The target is a cytidyltransferase-like domain-containing protein from Actinomycetes.

Its sequence is: MHRTASEQIHDDQKNNPSQTVTGYVSGVFDMFHIGHLNIILQARQHCDRLIVGVVSDDVVRNVKGKSPVIPLDERMAIVQHLAAVDEVVVDAHADKFDSWKELRFDVIFKGDDWQNAPKGRKLEEDLRGVGARVAYFPYTRHTSSTLLREVLSKLAATPIQPLPDENRTPAEACTHCGHDITTPHEVSA

The starting minibinder is: MSKEEKLELLRKELRFHEQQLKFLSDSQEEYAANLAYLRRERQEAREETGDQDEIAEYSREIKRTLDGMQWAAKEKAETQKEYAETERKIKELQ

This is the structural model for those sequences.
Amino acid sequence: MHRTASEQIHDDQKNNPSQTVTGYVSGVFDMFHIGHLNIILQARQHCDRLIVGVVSDDVVRNVKGKSPVIPLDERMAIVQHLAAVDEVVVDAHADKFDSWKELRFDVIFKGDDWQNAPKGRKLEEDLRGVGARVAYFPYTRHTSSTLLREVLSKLAATPIQPLPDENRTPAEACTHCGHDITTPHEVSA
Amino acid sequence: MSKEEKLELLRKELRFHEQQLKFLSDSQEEYAANLAYLRRERQEAREETGDQDEIAEYSREIKRTLDGMQWAAKEKAETQKEYAETERKIKELQ
């Protein structure tokens, strides 16, 4: 009996533990924060083995027009130390179906910003054709790297204010002018 | 492929659909909570500041949340159909 390419692909996946559901999360994971961790922990609750792909600098530049703040090897090292992650790989693919060809996961978890884009719809079709699926997490902007960069940009543009020199100025100016300094209590350091 | 091998593959498919249904149900609960929060925050912005940029940002987040709810409902219905079909195939082989 001759097997089709689809049957050969299924047999390859079955050569791992037979009922293991493999999940995949792909992301930049730049300036890692609790939002990134929550996505990974939620993905792990819905698969038996979790592969995390860290998107290469070249792909980020080609897609977003700017480089990540944190180097790829450092972003990977942070993700590799998470107990929920079974394997970390470089994701050098703009089209995540190519990631599937390499990794053969059963489900990819994405933020829901993808579901409204043409590439998200194409990915859903491509993966369903090979027995895999896209799962979208609800996503909030408060935990995105974009928000963190906005805060950092505002901080870099704000001059550092000098600390008030309260001890020197009041001590130098205070004589017997009747200044009410405080209630008498224990000496504080 | 043997009957036993076909059953093992179908059981993996069933487990996959179960995990996806739980994921989609959890996502629906989260979308509902997010929507309620965002609507309250937008109304407070209208009443307290009237800041049109802030109101517009909440409106965009509400739209994205509603789109996610629609997707989750559609995907859940499709996954329920696939679960029932896989269950039927298992019963036919037993």

Every structure here is a computed model, and every effect on binding is predicted from those models rather than measured.

## Trial 1: Glu82Asn

We begin in the binder's second helix with Glu82Asn. The glutamate forms salt bridges with the target's Arg128 and Arg133.

The result is a predicted loss against the starting design. Asparagine finds no lasting contact, and the binder's Glu75 and Trp71 let go of target Arg128 and Ala135, respectively. A shorter, neutral side chain probably cannot hold these arginines.

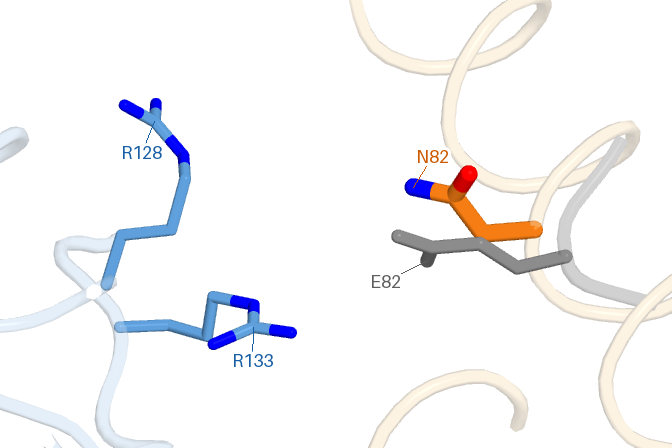
Glu82Asn beside target Arg128 and Arg133, with the old side chain gray, the new one orange and target residues blue. Only one of the repeated predictions is pictured each time, with dashes for its possible hydrogen bonds; some don't hold up in repeat predictions, and the text doesn't count them.

## Trial 2: Glu57His

On the same helix, Glu57His replaces a glutamate that only grazes the target's Arg141.

This is predicted to diminish binding sharply. No reliable bound arrangement emerges, so we have no new contacts to read. Negative charge near that arginine may matter, but so faint a contact hardly explains the effect.

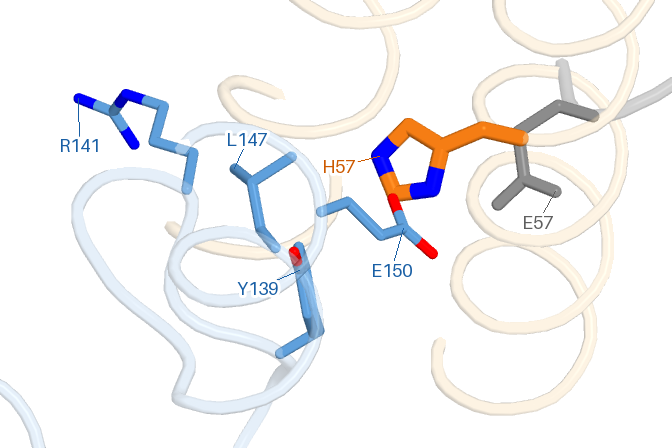
Glu57His with target Tyr139, Arg141, Leu147 and Glu150.

## Trial 3: Gln20Tyr

Now to the first helix, for Gln20Tyr. The glutamine lightly brushes the target's His46, Val107 and Ala135.

We get a predicted gain, and this variant becomes the current lead. Tyrosine lies against target Arg133 and Ala135 and hydrogen-bonds to the backbone of Val134. Its ring likely fills space that glutamine leaves open, outweighing a lost hydrogen bond between binder Tyr31 and target Asp112.

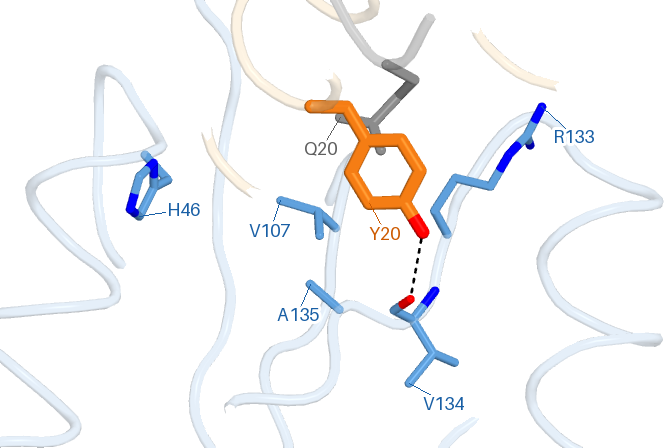
Gln20Tyr among target His46, Val107, Arg133, Val134 and Ala135.

## Trial 4: Arg11Val

Arg11Val changes a first-helix arginine that just reaches the target's Gln19.

Predicted binding is essentially unchanged, so we keep the current lead. Valine rests on target Ile9 and Gln19, while the binder's Leu14 and Arg15 pick up target Ile9 and Gln13, respectively. Extra contacts, then, need not make a better design.

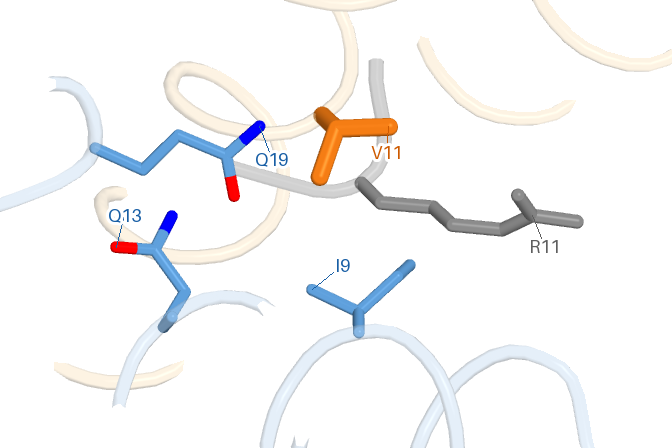
Arg11Val near target Ile9, Gln13 and Gln19.

## Trial 5: Gln19Arg + Glu30Arg

Both mutations in Gln19Arg + Glu30Arg lie in the first helix. The binder's Gln19 touches target Val21 and hydrogen-bonds to Asp48; its Glu30 leans on target Pro138.

Together they bring a predicted loss. Both arginines preserve the packing. Arg19 also bonds to target Asp48 and the Cys47 backbone, and Arg30 to target Gln42. These reasonable-looking contacts leave the loss unexplained, and we cannot assign it to either mutation.

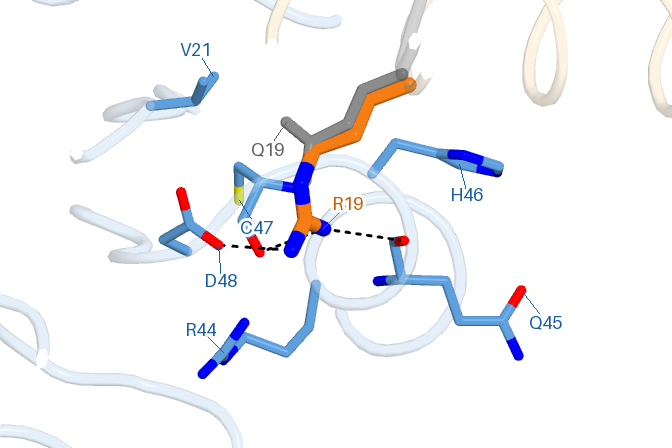
Gln19Arg with target Val21, His46, Cys47 and Asp48.

## Trial 6: Glu82Tyr

Glu82Tyr puts an aromatic ring where the second helix's glutamate pairs with target Arg128 and Arg133.

The predicted loss is large. Tyrosine scarcely meets either arginine, binder Phe16 leaves target Asp106, and binder Tyr20 leaves target Arg133. With small and large neutral replacements both faring worse, negative charge looks like the important property here.

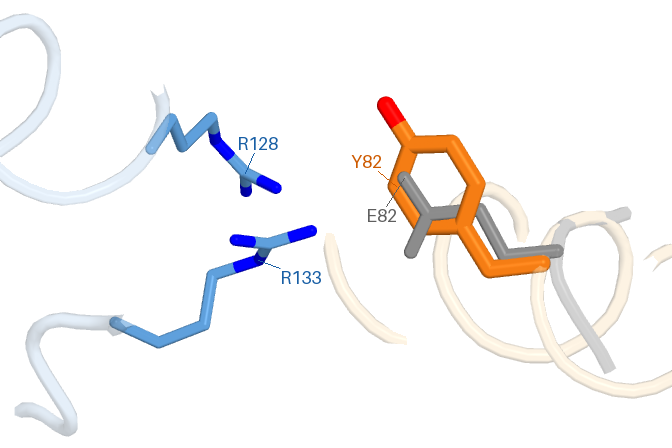
Glu82Tyr beside target Arg128 and Arg133.

## Trial 7: Glu8Leu + Tyr20Trp

Next is Glu8Leu + Tyr20Trp, in the first helix. Glu8 touches and hydrogen-bonds to target Ser18, while Tyr20 sits on target Arg133 and Ala135 and bonds to the Val134 backbone.

The pair is predicted to diminish binding. Leucine has no stable partner, tryptophan keeps the packing without the backbone bond, and binder Phe16 loses target Val107. Either missing hydrogen bond could contribute.

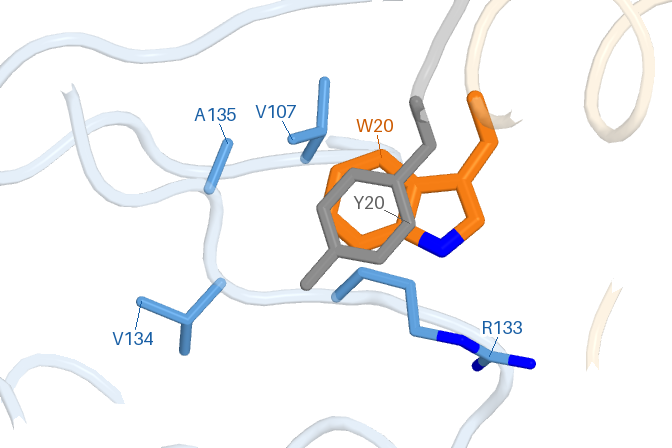
Tyr20Trp with target Val107, Arg133, Val134 and Ala135.

## Trial 8: Glu61Gln

Glu61Gln removes a charge from the second helix. In the current lead, this glutamate only skims the target's Arg141.

The prediction hardly moves, and the mutation is set aside. Glutamine brushes target Tyr139, and binder Arg64 settles against target Asp113. The charge seems dispensable in this setting.

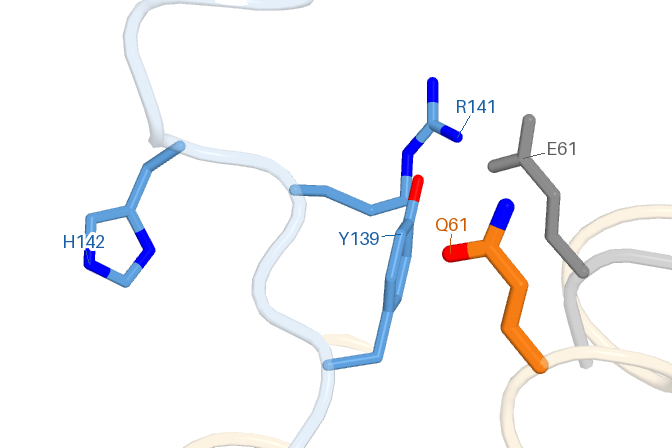
Glu61Gln near target Tyr139, Arg141 and His142.

## Trial 9: Glu8Met + Arg15Glu

Back on the first helix, consider Glu8Met + Arg15Glu. Glu8 bonds to target Ser18. Arg15 lies across target Gln19 and Val21, hydrogen-bonds to that glutamine's backbone and forms a salt bridge with target Asp48.

Here we see a large predicted loss. Methionine makes no persistent contact, Glu15 merely grazes target Gln19, and the binder's Phe23 and Ser27 lose target Tyr136 and Pro138, respectively. Placing an acid near Asp48 is a plausible cause, though the change at position 8 may share the blame.

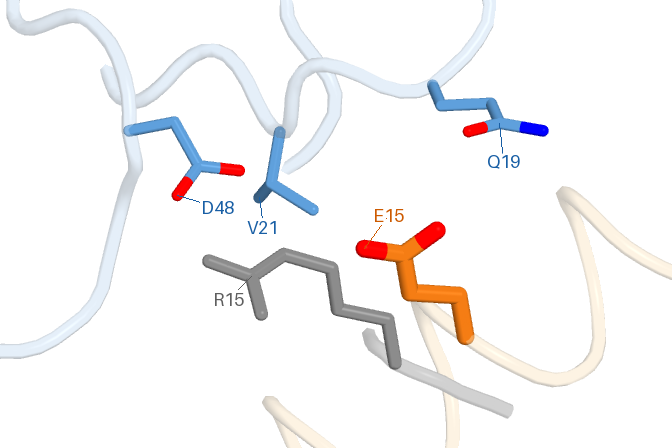
Arg15Glu with target Gln19, Val21 and Asp48.

## Trial 10: Asn34Leu

Farther along that helix, Asn34Leu replaces an asparagine in marginal contact with the target's Pro138.

It comes out as a predicted loss. Leucine meets target Thr140, and new hydrogen bonds appear elsewhere, but the binder's Ser27 and Glu30 both come off Pro138. Covering that proline may be worth more than the added contacts.

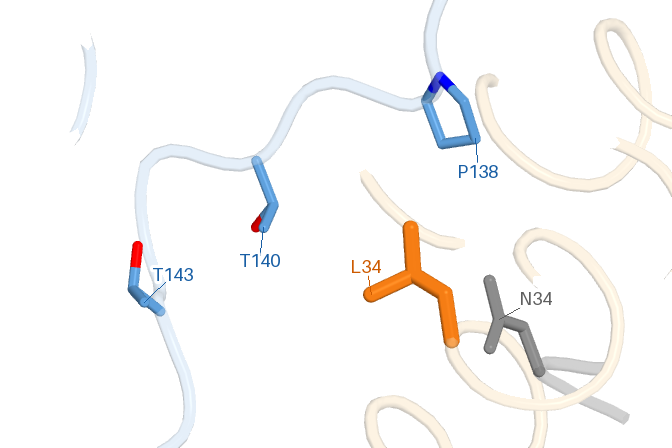
Asn34Leu near target Pro138, Thr140 and Thr143.

## Trial 11: Tyr37Ser

Tyr37Ser trims a large first-helix side chain that has no consistent contact with the target.

Predicted binding stays about level, and the current lead stands. Serine has no partner either, although binder Arg64 gains contact with target Asp113. Position 37 appears to lie outside the working interface.

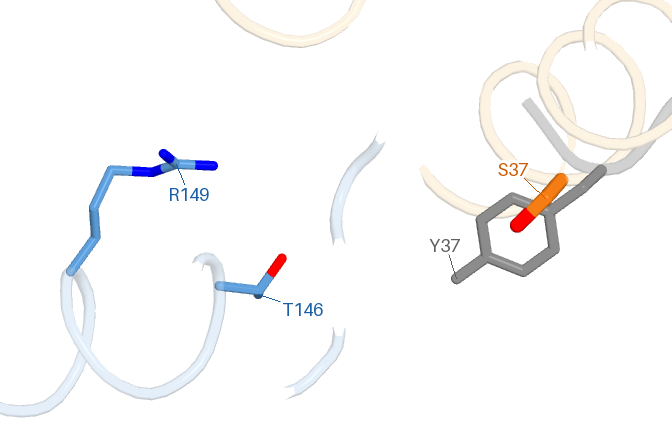
Tyr37Ser with target Thr146 and Arg149.

## Trial 12: Glu30Asp

Glu30Asp keeps the charge but shortens the first-helix side chain resting on the target's Pro138.

The shorter acid is predicted to diminish binding. Aspartate still touches the proline, and binder Glu78 gains a salt bridge to target Arg128, so the contacts offer no clear explanation. Aspartate's lower tendency to form helices is one possibility.

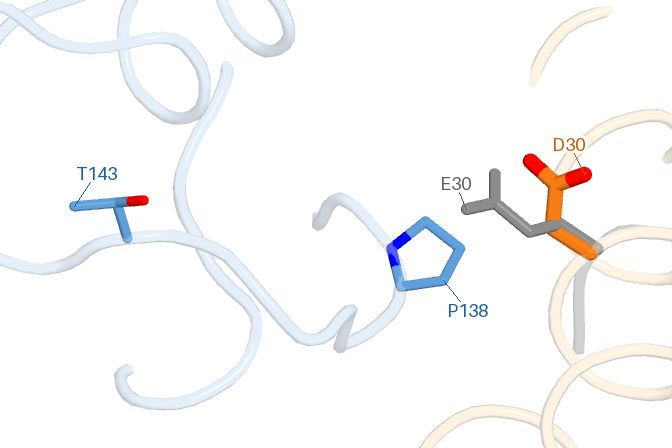
Glu30Asp beside target Pro138 and Thr143.

## Trial 13: Arg64Gln

In the second helix, Arg64Gln replaces an arginine that forms a salt bridge with the target's Asp112.

There is no appreciable predicted change, so arginine stays. Glutamine only brushes target Asp112 and Tyr139. Perhaps the bridge earns little, as often happens when water competes for both charges.

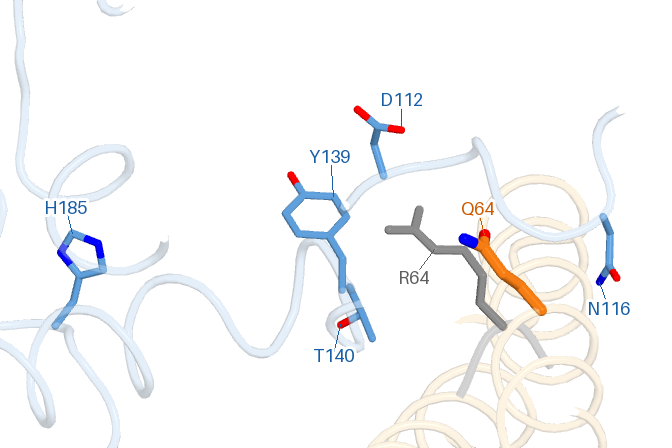
Arg64Gln with target Asp112, Asn116 and Tyr139.

## Trial 14: Asp26Asn

Asp26Asn neutralizes a first-helix aspartate at the very edge of the target's His46.

A predicted loss follows. Asparagine touches the histidine just as faintly, even as binder Lys22 gains contact with it and binder Tyr31 bonds to target Asp112. The acid may offer an electrostatic benefit, but the contacts do not settle this.

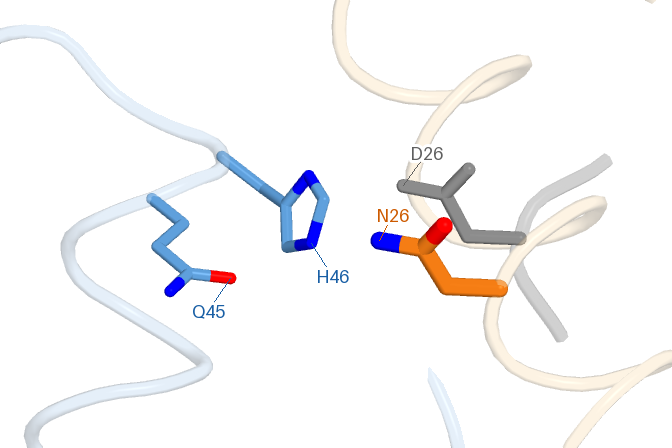
Asp26Asn near target Gln45 and His46.

## Trial 15: Phe16Lys + Tyr31Ser

Phe16Lys + Tyr31Ser removes two rings from the first helix. Phe16 sits against the target's Val21, Asp106, Val107 and Arg133, and Tyr31 against its Pro138.

This is predicted to boost binding greatly, and both mutations join Tyr20 in the current lead. Lysine retains contact with target Val21 and Asp106 and hydrogen-bonds to the Gly131 backbone, while serine hardly reaches the proline. The binder's backbone at Glu8 and Lys12 also bonds to target Gln19, although Tyr20's hydrogen bond and the salt bridges to target Arg128 drop away.

A positive side chain plausibly suits Asp106 better than a ring does, and serine may relieve crowding near Pro138. Neither mutation is tested alone, so the credit belongs to the pair.

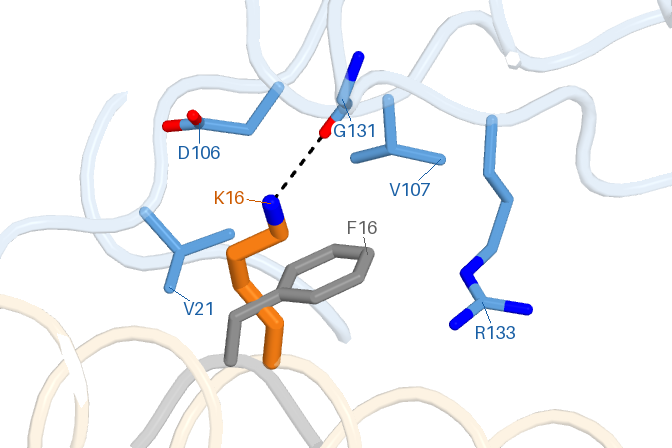
Phe16Lys among target Val21, Asp106, Val107, Gly131 and Arg133.

## Trial 16: Ser27Leu

Ser27Leu enlarges a small first-helix residue nestled against the target's Pro138.

The outcome is a steep predicted loss. Leucine still meets the proline, but the binder shifts: its Glu8, Lys22 and Glu30 lose contacts with target Gln19, His46 and Pro138, respectively. There is probably too little room for the extra bulk.

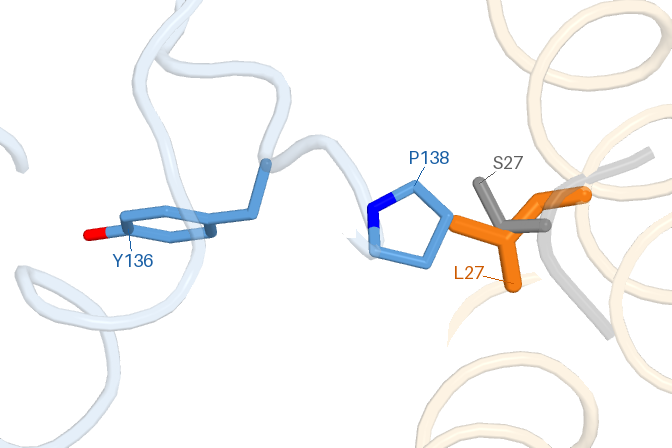
Ser27Leu beside target Tyr136 and Pro138.

## Trial 17: Lys16Glu + Tyr20Ser

Now take Lys16Glu + Tyr20Ser, a turn apart on the first helix. Lys16 contacts the target's Val21, Asp106 and Gly131 backbone, and Tyr20 covers its Arg133 and Ala135.

These mutations are predicted to diminish binding severely, leaving no trustworthy model of the complex. Repulsion from Asp106 and removal of the ring's packing are both plausible causes, and we cannot separate them.

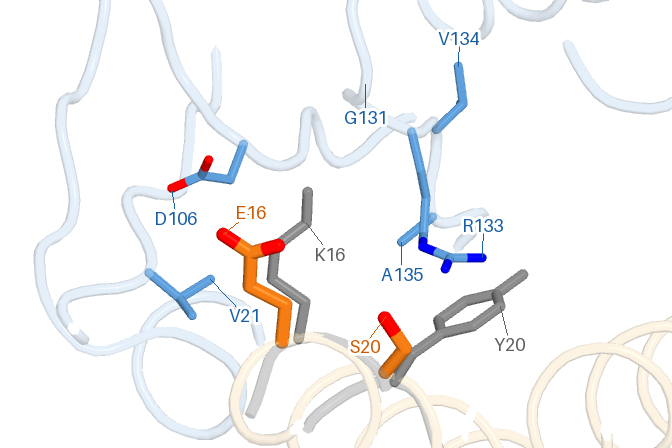
Lys16Glu + Tyr20Ser laid onto the earlier design's pose, with target Val21, Asp106, Gly131, Arg133 and Ala135.

## Trial 18: Gln19Val

Gln19Val changes the first-helix glutamine that touches the target's Val21, His46 and Cys47 and hydrogen-bonds to its Asp48.

We obtain a predicted gain, making this the current lead. Valine tucks against target Ile9, Val21 and His46, and binder Tyr20 recovers its bond to the target's Val134 backbone. Meanwhile, binder Lys16 leaves target Val21, and the binder's backbone bonds to target Gln19 disappear. Compact nonpolar packing seems to suit this spot better than a longer polar side chain.

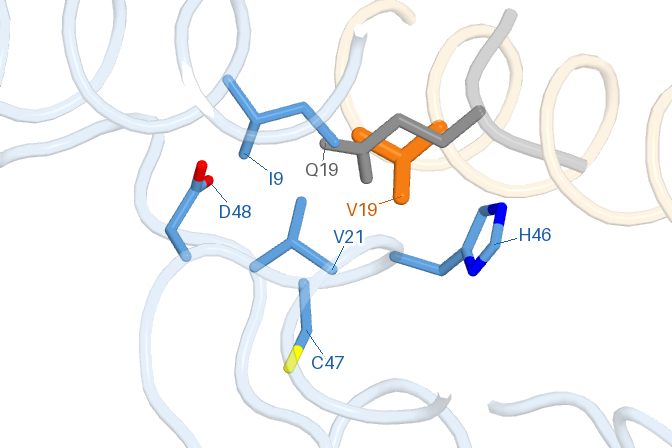
Gln19Val among target Ile9, Val21, His46, Cys47 and Asp48.

## What this target asks of a binder

The best design overall carries Phe16Lys + Gln19Val + Gln20Tyr + Tyr31Ser. It shows a large predicted gain over the start, with a confidently modelled interface.

Its sequence is: MSKEEKLELLRKELRKHEVYLKFLSDSQEESAANLAYLRRERQEAREETGDQDEIAEYSREIKRTLDGMQWAAKEKAETQKEYAETERKIKELQ

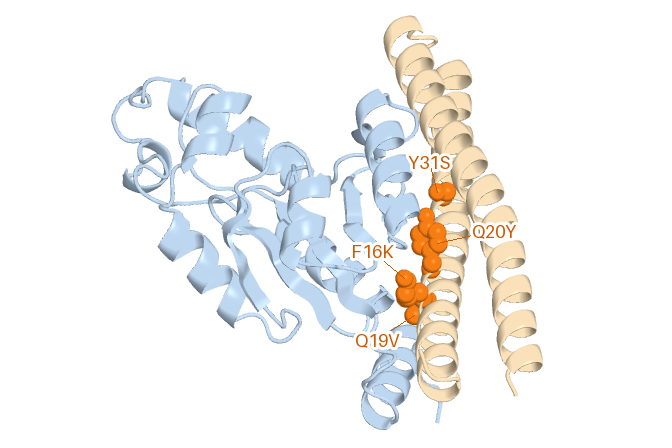
The final complex, with the target pale blue, the binder pale orange and side chains that differ from the start as orange spheres.

Along the binder's first helix, the predictions favor a compact nonpolar residue at 19, facing target Ile9, Val21 and His46, and tyrosine at 20, along the target strand from Arg133 to Ala135. They also favor designs with positive residues at 15 and 16, near target Asp48 and Asp106, though that evidence comes from paired mutations. Around target Pro138, the preferred binder has a small serine at 27, glutamate at 30 and asparagine at 34, with serine at 31 supported only alongside Lys16.

Acids are favored at binder positions 26 and 57, for less clear reasons, and at 82, opposite target Arg128 and Arg133. The binder's Phe23 and Trp71 supply broad aromatic packing, and its Lys12 pairs with target Asp106, but none of these is varied. Binder positions 11, 37, 61 and 64 tolerate the replacements tried.

What the predictions discourage is bulk at binder position 27, neutralizing those favored acids, and combinations that point negative charge at the target's Asp48 or Asp106.